# Minibinder variants against probable N-acetyltransferase 14

Target, probable N-acetyltransferase 14 (possibly a single domain): MFVAQTKDTLSEIYLDSLKIRNDVFVKEQGVPLSLEIDQDEANAVHFVLYNEQKEATATLRLLPIDSHTLKLQRMAVPVAHRKKGLGRILIQGAEDFARKQGFQKITLGAQLTAKGFYLSLGYQPEGEEFLDADMPHIKMSKYLQN

Starting minibinder, 76 residues: QDDVVVDEDTFLQMLAMALAARFNKWLKQNPGASKGEIEGYQDYLRRFIRRRYRKVPENVRKATAFLNEDFKKVLQ

Predicted starting complex, target first:
């Protein structure tokens, strides 16, 4: 398995990320296209986890929000690949990339149902619960260490 | 039309929207770009679509129409 990343929205890595997001967010969850695809597609680093058959199995994007902090967004694993620890592998690969680039912190807004998952990866709650797309969320952050 | 066409359409619409975001970023990074440079970049993006999608659905053609616009209006 390997984690690949790109800032190039014309790359095969990016196209693979969109296919996963189409399957998970648009088709499965019914997210409107105007909310799923935003201007930050061009500003984020997009990550895809590939298995040994070179199949794309999970995606996320990291969006710089300042010179030290990235926001983790669009974390998705297709149904066929869930419950295999692939999300953890992908996030750890993205964290390693972020450390190498000199970023100090990753932040995210987790659905409350995913809080335990991010806690197990060392993310901690930061602030109060809030609603996003009518679902409860909590801001979580992790400080990156070498 | 069938369910397969609907599925392919949403992916292609997402791609069209991503190309628009890319193009908008390029315009902001190149505020002094000439008409010829803008047209060249539009042609570059058109070639990317054409290379991958020989038969482009109508909704995608509409979503990528910005690649054919005369951007004198955008630069106003």
């Amino acid at each position: 398995m390997f984690v690949a990343q790109t800032k190039d929205t014309l790359s095969e890595i990016y196209l693979d990320s969109l296919k996963i997001r189409n399957d998970v967010f648009v088709k499965e969850q019914g997210v409107p296209l105007s909310l799923e695809i935003d201007q930050d597609e061009a500003n984020a680093v997009h990550f895809v986890l590939y298995n040994e058959q070179k199949e794309a199995t999970a995606t996320l994007r990291l969006l710089p929000i300042d010179s030290h902090t990235l926001k983790l967004q669009r974390m998705a694993v297709p149904v066929a690949h869930r419950k295999k620890g692939l999300g953890r592998i992908l996030i750890q690969g993205a964290e390693d990339f972020a450390r190498k680039q000199g970023f100090q912190k990753i932040t995210l807004g987790a659905q409350l149902t995913a809080k335990g998952f991010y806690l197990s990866l060392g993310y901690q709650p930061e602030g109060e619960e809030f609603l996003d797309a009518d679902m409860p969320h909590i801001k979580m952050s992790k400080y990156l260490q070498n | 039309q069938d369910d397969v066409v609907v599925d392919e359409d949403t992916f292609l619409q997402m791609l069209a929207m991503a190309l628009a975001a890319r193009f908008n970023k390029w315009l902001k990074q190149n505020p002094g770009a000439s008409k010829g440079e803008i047209e060249g970049y539009q042609d570059y993006l058109r070639r990317f679509i054409r290379r991958r999608y020989r038969k482009v659905p109508e909704n995608v053609r509409k979503a990528t129409a910005f690649l054919n616009e005369d951007f004198k209006k955008v630069l106003q």

The site is mostly helical. Target Leu10, Tyr14, Leu15, Leu18, Val26, Leu33 and Ile37 offer nonpolar surface, among charged residues such as Asp8, Glu12 and Lys27. The binder lays helix 1 across this surface, while its helix 2 meets target Leu10, Glu12 and Leu15.

All structures and effects on binding are computed, not measured. Each design is compared with the baseline, the best sequence so far.

## Design 1: p.Ala18Tyr

Binder Ala18, in helix 1, rests against target Tyr14. With tyrosine here, the design is far less likely to bind, by the model. No reliable pose emerges, so new contacts cannot be read. The ring probably needs more room than this spot allows.

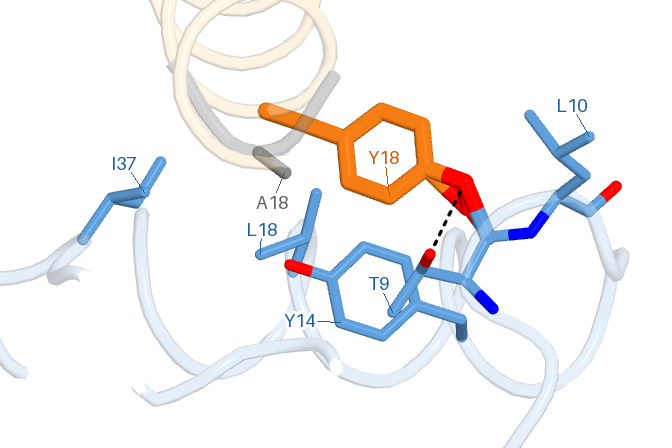
Close-up of p.Ala18Tyr, with the old side chain gray, the new one orange, and target residues including Tyr14 and Leu18 blue. Only one of the repeated predictions is pictured each time, with dashes for its possible hydrogen bonds; a bond that most other predictions lack is treated as absent in the text.

## Design 2: p.Arg22Tyr

Binder Arg22, in helix 1, engages a target loop through a salt bridge to Asp8, a hydrogen bond to Thr9 and contact with Leu10. Tyrosine brings a large predicted loss. It touches only target Ala42, and binder Phe48 leaves target Leu15. A neutral ring apparently cannot replace arginine's hold on the loop.

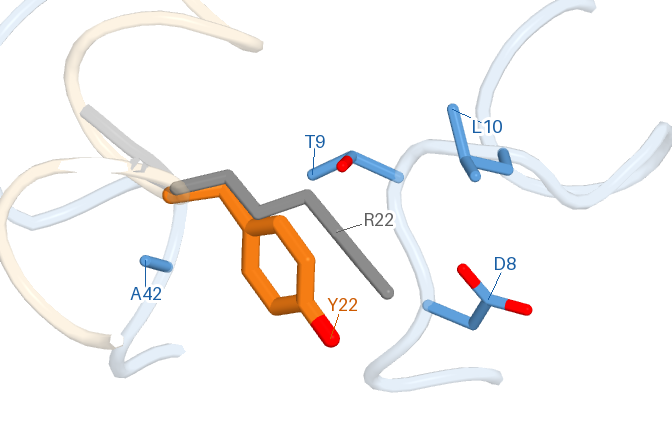
Binder p.Arg22Tyr beside target Asp8, Thr9, Leu10 and Ala42.

## Design 3: p.Asp7Leu

Binder Asp7, in the loop before helix 1, forms a salt bridge with target Lys27. Leucine gives a predicted gain, and this design becomes the baseline.

Leu7 itself makes no lasting target contact. Elsewhere, binder Glu8 gains a hydrogen bond to target Asn22, binder Met14 reaches target Leu18, and binder Leu75 meets target Gln39. Binder Leu45 and Phe48 lose target Leu10 and Leu15, respectively. The benefit may come from a shift in how the binder sits.

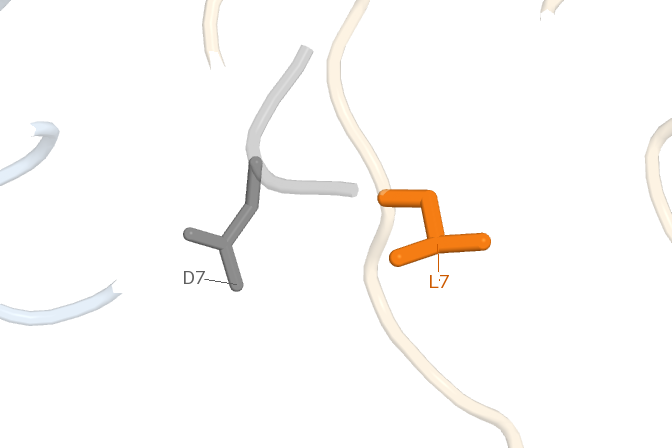
The p.Asp7Leu site, with the old binder laid onto the new pose and no target residue near enough to draw.

## Design 4: p.Leu15Ser

In helix 1, binder Leu15 lies against target Leu15 and Leu18. Serine makes binding much less likely, by the model. It only grazes those leucines, and among other shifts, binder Glu8 loses its bond to target Asn22. A small hydroxyl side chain probably covers this nonpolar patch poorly.

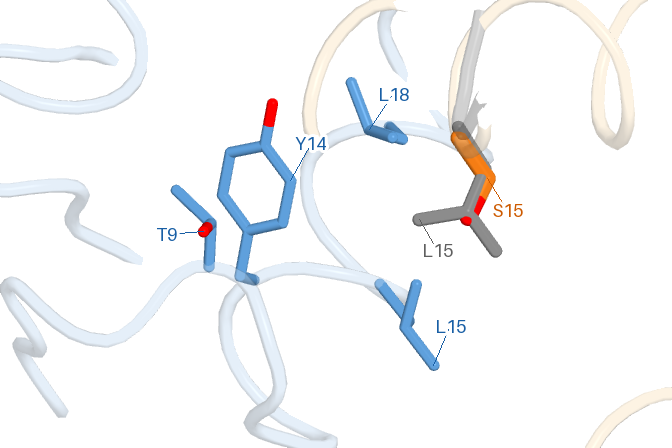
Binder p.Leu15Ser with target Tyr14, Leu15 and Leu18.

## Design 5: p.Arg22Asp

This mutation reverses the charge of binder Arg22, the partner of target Asp8, Thr9 and Leu10. The predicted loss is large. Asp22 keeps only the hydrogen bond to Thr9, and binder Met14 and Leu15 both lose target Leu18. Replacing attraction to Asp8 with a like charge is the probable cause.

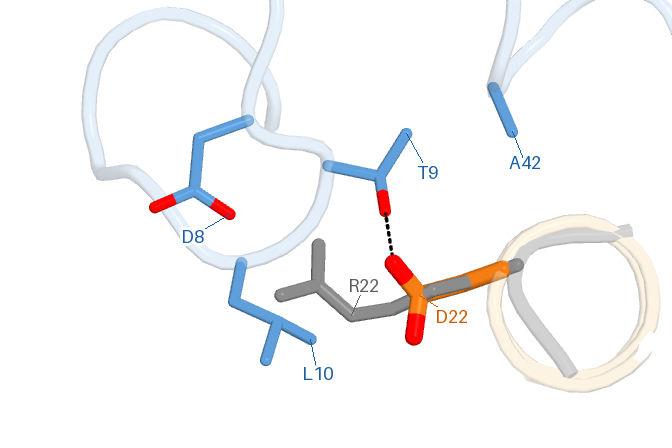
Target Asp8, Thr9 and Leu10 around binder p.Arg22Asp.

## Design 6: p.Leu75Asp

Binder Leu75, in helix 3, leans on target Gln39. The aspartate variant is less likely to bind, by the model. Asp75 has no persistent contact with the target, suggesting that a short, charged side chain gives up useful packing at the edge.

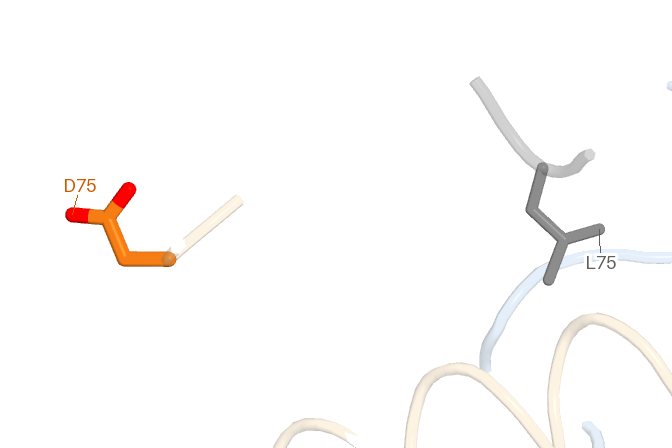
The p.Leu75Asp site, with the old binder overlaid on the new pose and no target residue within drawing range.

## Design 7: p.Lys25Ile

Binder Lys25, in helix 1, touches target Ala42 and hydrogen-bonds to its backbone. A large predicted loss follows the change to isoleucine. Ile25 still touches Ala42, but its side chain cannot donate the bond, which likely matters here. Binder Glu8 and Met14 also lose target Asn22 and Leu18, respectively.

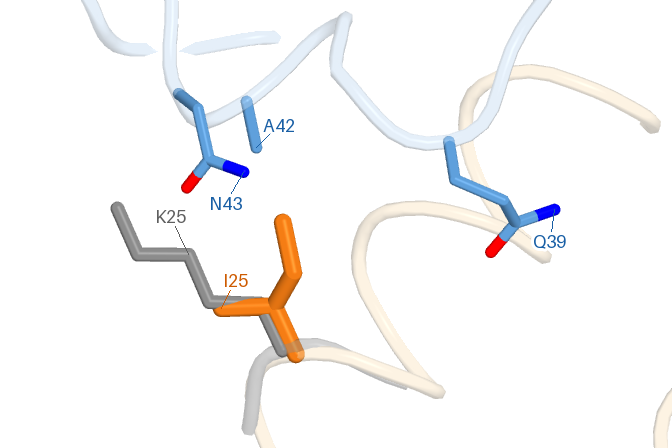
Binder p.Lys25Ile near target Gln39, Ala42 and Asn43.

## Design 8: p.Arg22Leu

Leucine replaces binder Arg22 opposite target Asp8, Thr9 and Leu10. The model rates this design far less likely to bind. Leu22 retains the Leu10 contact but neither polar interaction, so nonpolar packing alone seems insufficient.

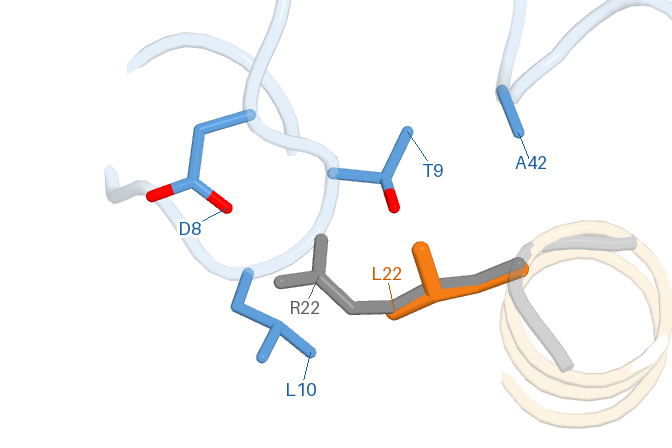
Binder p.Arg22Leu with target Asp8, Thr9 and Leu10.

## Design 9: p.Leu15Lys

Binder Leu15, which contacts target Leu15 and Leu18, becomes lysine. The result is a large predicted loss. Lys15 reaches only target Leu15, which binder Arg52 no longer touches. Lysine's carbon chain can mimic part of a leucine, but its charge is probably costly among nonpolar neighbours.

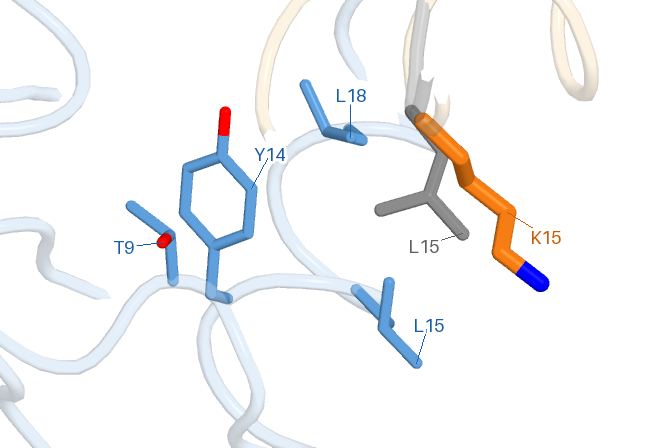
Target Tyr14, Leu15 and Leu18 around binder p.Leu15Lys.

## Design 10: p.Ala21Leu

Binder Ala21, in helix 1, sits against target Gln39. Leucine lowers the modelled likelihood of binding. It keeps that contact, and binder Lys25 gains a hydrogen bond to target Asn43. However, Gln39 loses its hydrogen bond with binder Asn24 and its contact with binder Leu75, perhaps because the extra bulk displaces it.

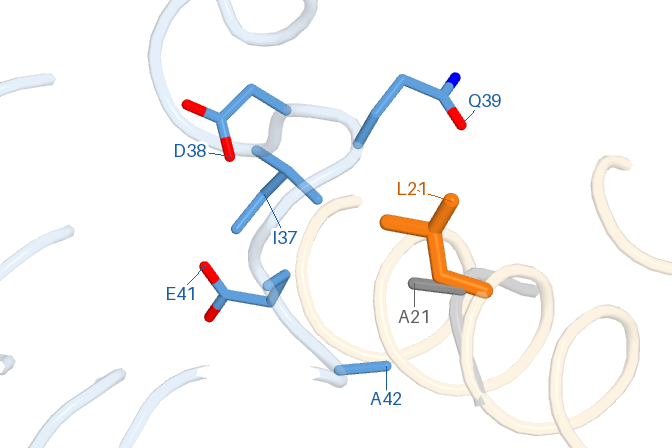
Binder p.Ala21Leu beside target Ile37, Asp38 and Gln39.

## Design 11: p.Arg52Glu

In helix 2, binder Arg52 forms a salt bridge with target Glu12 and touches target Leu15, though it lies near the like charge of target Lys19. Glutamate produces a predicted loss. The bridge is gone, and Glu52 merely brushes target Leu15. Pairing with Glu12 seems to outweigh any repulsion from Lys19.

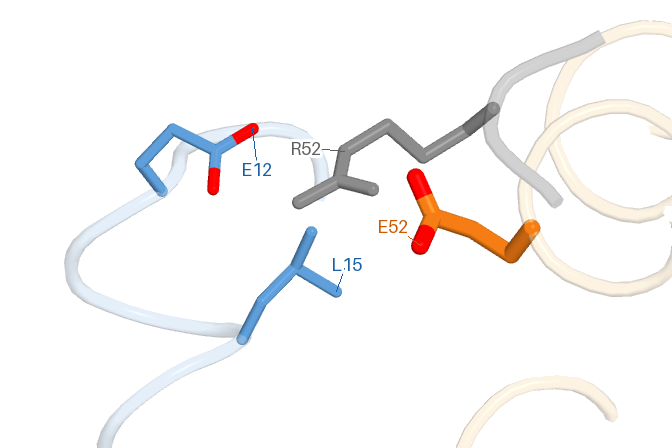
Binder p.Arg52Glu with target Glu12 and Leu15.

## Design 12: p.Phe48Asp

Binder Phe48, in helix 2, presses against target Leu10. By the model, aspartate leaves the design much less likely to bind. Asp48 still touches Leu10, but binder Leu15 loses target Leu15 and Leu18. A small, charged group probably disrupts this hydrophobic cluster.

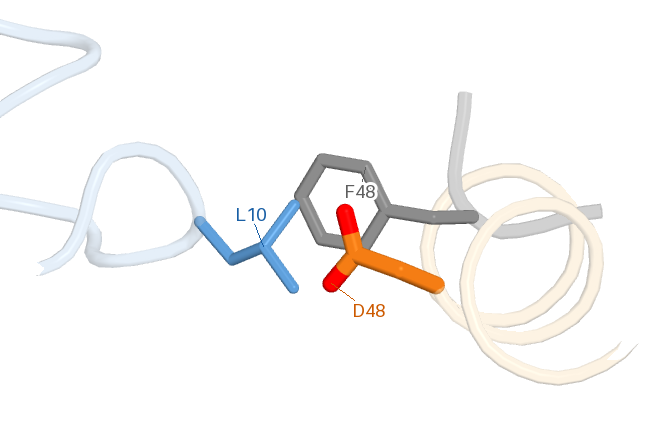
Binder p.Phe48Asp next to target Leu10.

## Design 13: p.Phe48Leu

Here binder Phe48, on target Leu10, gives way to another hydrophobic residue. This too is a large predicted loss. Leu48 maintains the contact, but binder Tyr44 loses target Leu10 and binder Leu75 loses target Gln39. Taken with the aspartate result, this suggests that the ring's size and shape matter beyond its hydrophobicity.

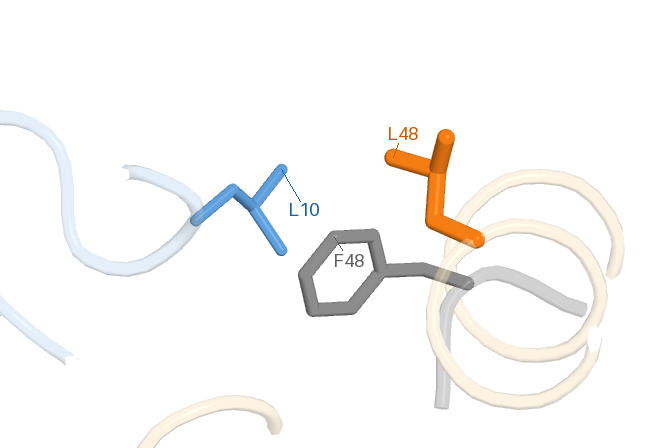
Target Leu10 beside binder p.Phe48Leu.

## Design 14: p.Leu19Ala

Binder Leu19, in helix 1, makes only glancing contact with target Leu10. With alanine the design is more likely to bind, by the model, and the mutation joins p.Asp7Leu in the baseline.

Ala19 has no stable target contact. Binder Leu45 regains target Leu10, and binder Asp2 settles against target Lys19. Meanwhile, binder Leu15 loses both target leucines, and binder Arg22 loses its bond to target Thr9. Less bulk may let the helices settle differently, but these mixed changes do not clearly explain the gain.

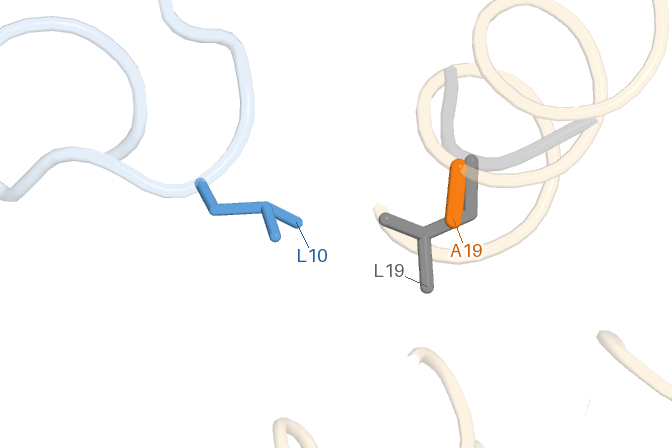
Binder p.Leu19Ala with target Leu10.

## Design 15: p.Leu45Arg

Binder Leu45, in helix 2, contacts target Leu10 in the current baseline. Arginine causes a large predicted loss. The model cannot place this binder with confidence. A long, charged side chain may disturb the packing around Leu10 or the binder's own fold.

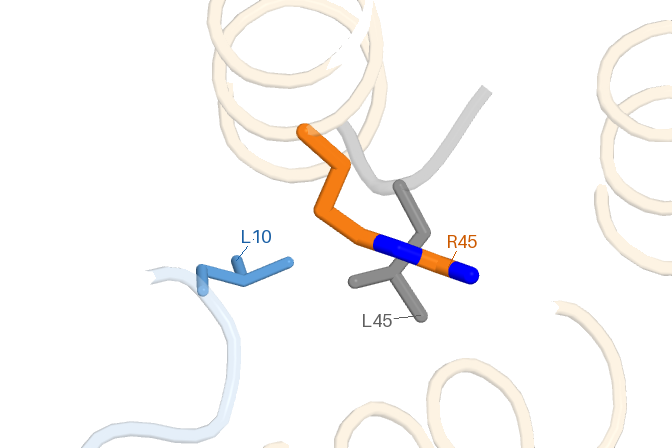
Binder p.Leu45Arg and target Leu10.

## Design 16: p.Arg22Leu

With Ala19 in place, binder Arg22 pairs with target Asp8 and touches target Leu10, without bonding to Thr9. On this baseline too, leucine makes binding far less likely, by the model. Only its Leu10 contact remains, while binder Asp2 loses its salt bridge to target Lys19 and binder Met14 leaves target Val26. Since the Thr9 bond is already absent, the Asp8 bridge looks like arginine's more important contribution.

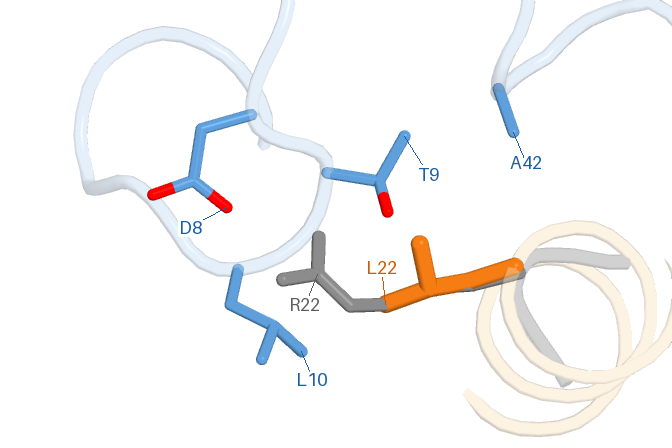
Binder p.Arg22Leu beside target Asp8, Thr9, Leu10 and Ala42.

## The resulting binder

The best is design 14, carrying p.Asp7Leu + p.Leu19Ala. It has a confidently predicted interface and is far more likely to bind than the start, by the model.

Final sequence: QDDVVVLEDTFLQMLAMAAAARFNKWLKQNPGASKGEIEGYQDYLRRFIRRRYRKVPENVRKATAFLNEDFKKVLQ

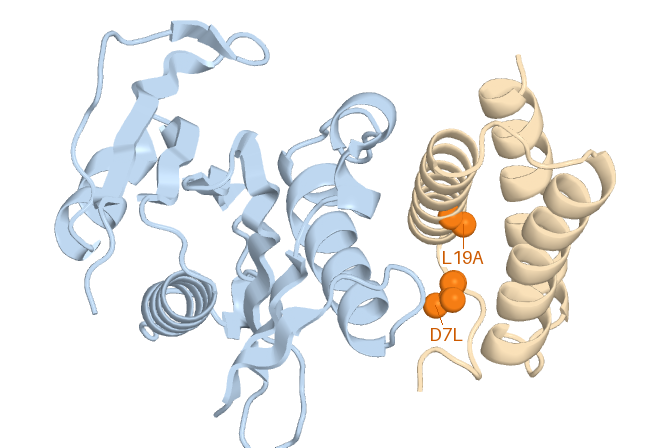
The whole final complex, with the target pale blue, the binder pale orange, and side chains that differ from the start as orange spheres.

## What this target wants from a binder

The predictions favor hydrophobic packing bordered by positive side chains. On the binder, that means arginine at 22 for target Asp8, lysine at 25 for the backbone of target Ala42, and arginine at 52 for target Glu12.

Around target Leu10, they favor phenylalanine at binder position 48 and leucine at 45. Leucine also beats the polar replacements tried at binder positions 15 and 75, although neither is a steady contact in the final interface. Binder Phe11, Met14, Met17 and Tyr44 supply further packing, but no mutation tests them.

Alanine is favored at binder positions 18, 19 and 21, and leucine over aspartate at 7. The effects at 7 and 19 are probably indirect. By these predictions, a binder should avoid extra bulk facing target Tyr14 or Gln39, charge at its own positions 15, 45 and 48, a smaller side chain at 48, and the loss of its positive groups at 22, 25 and 52.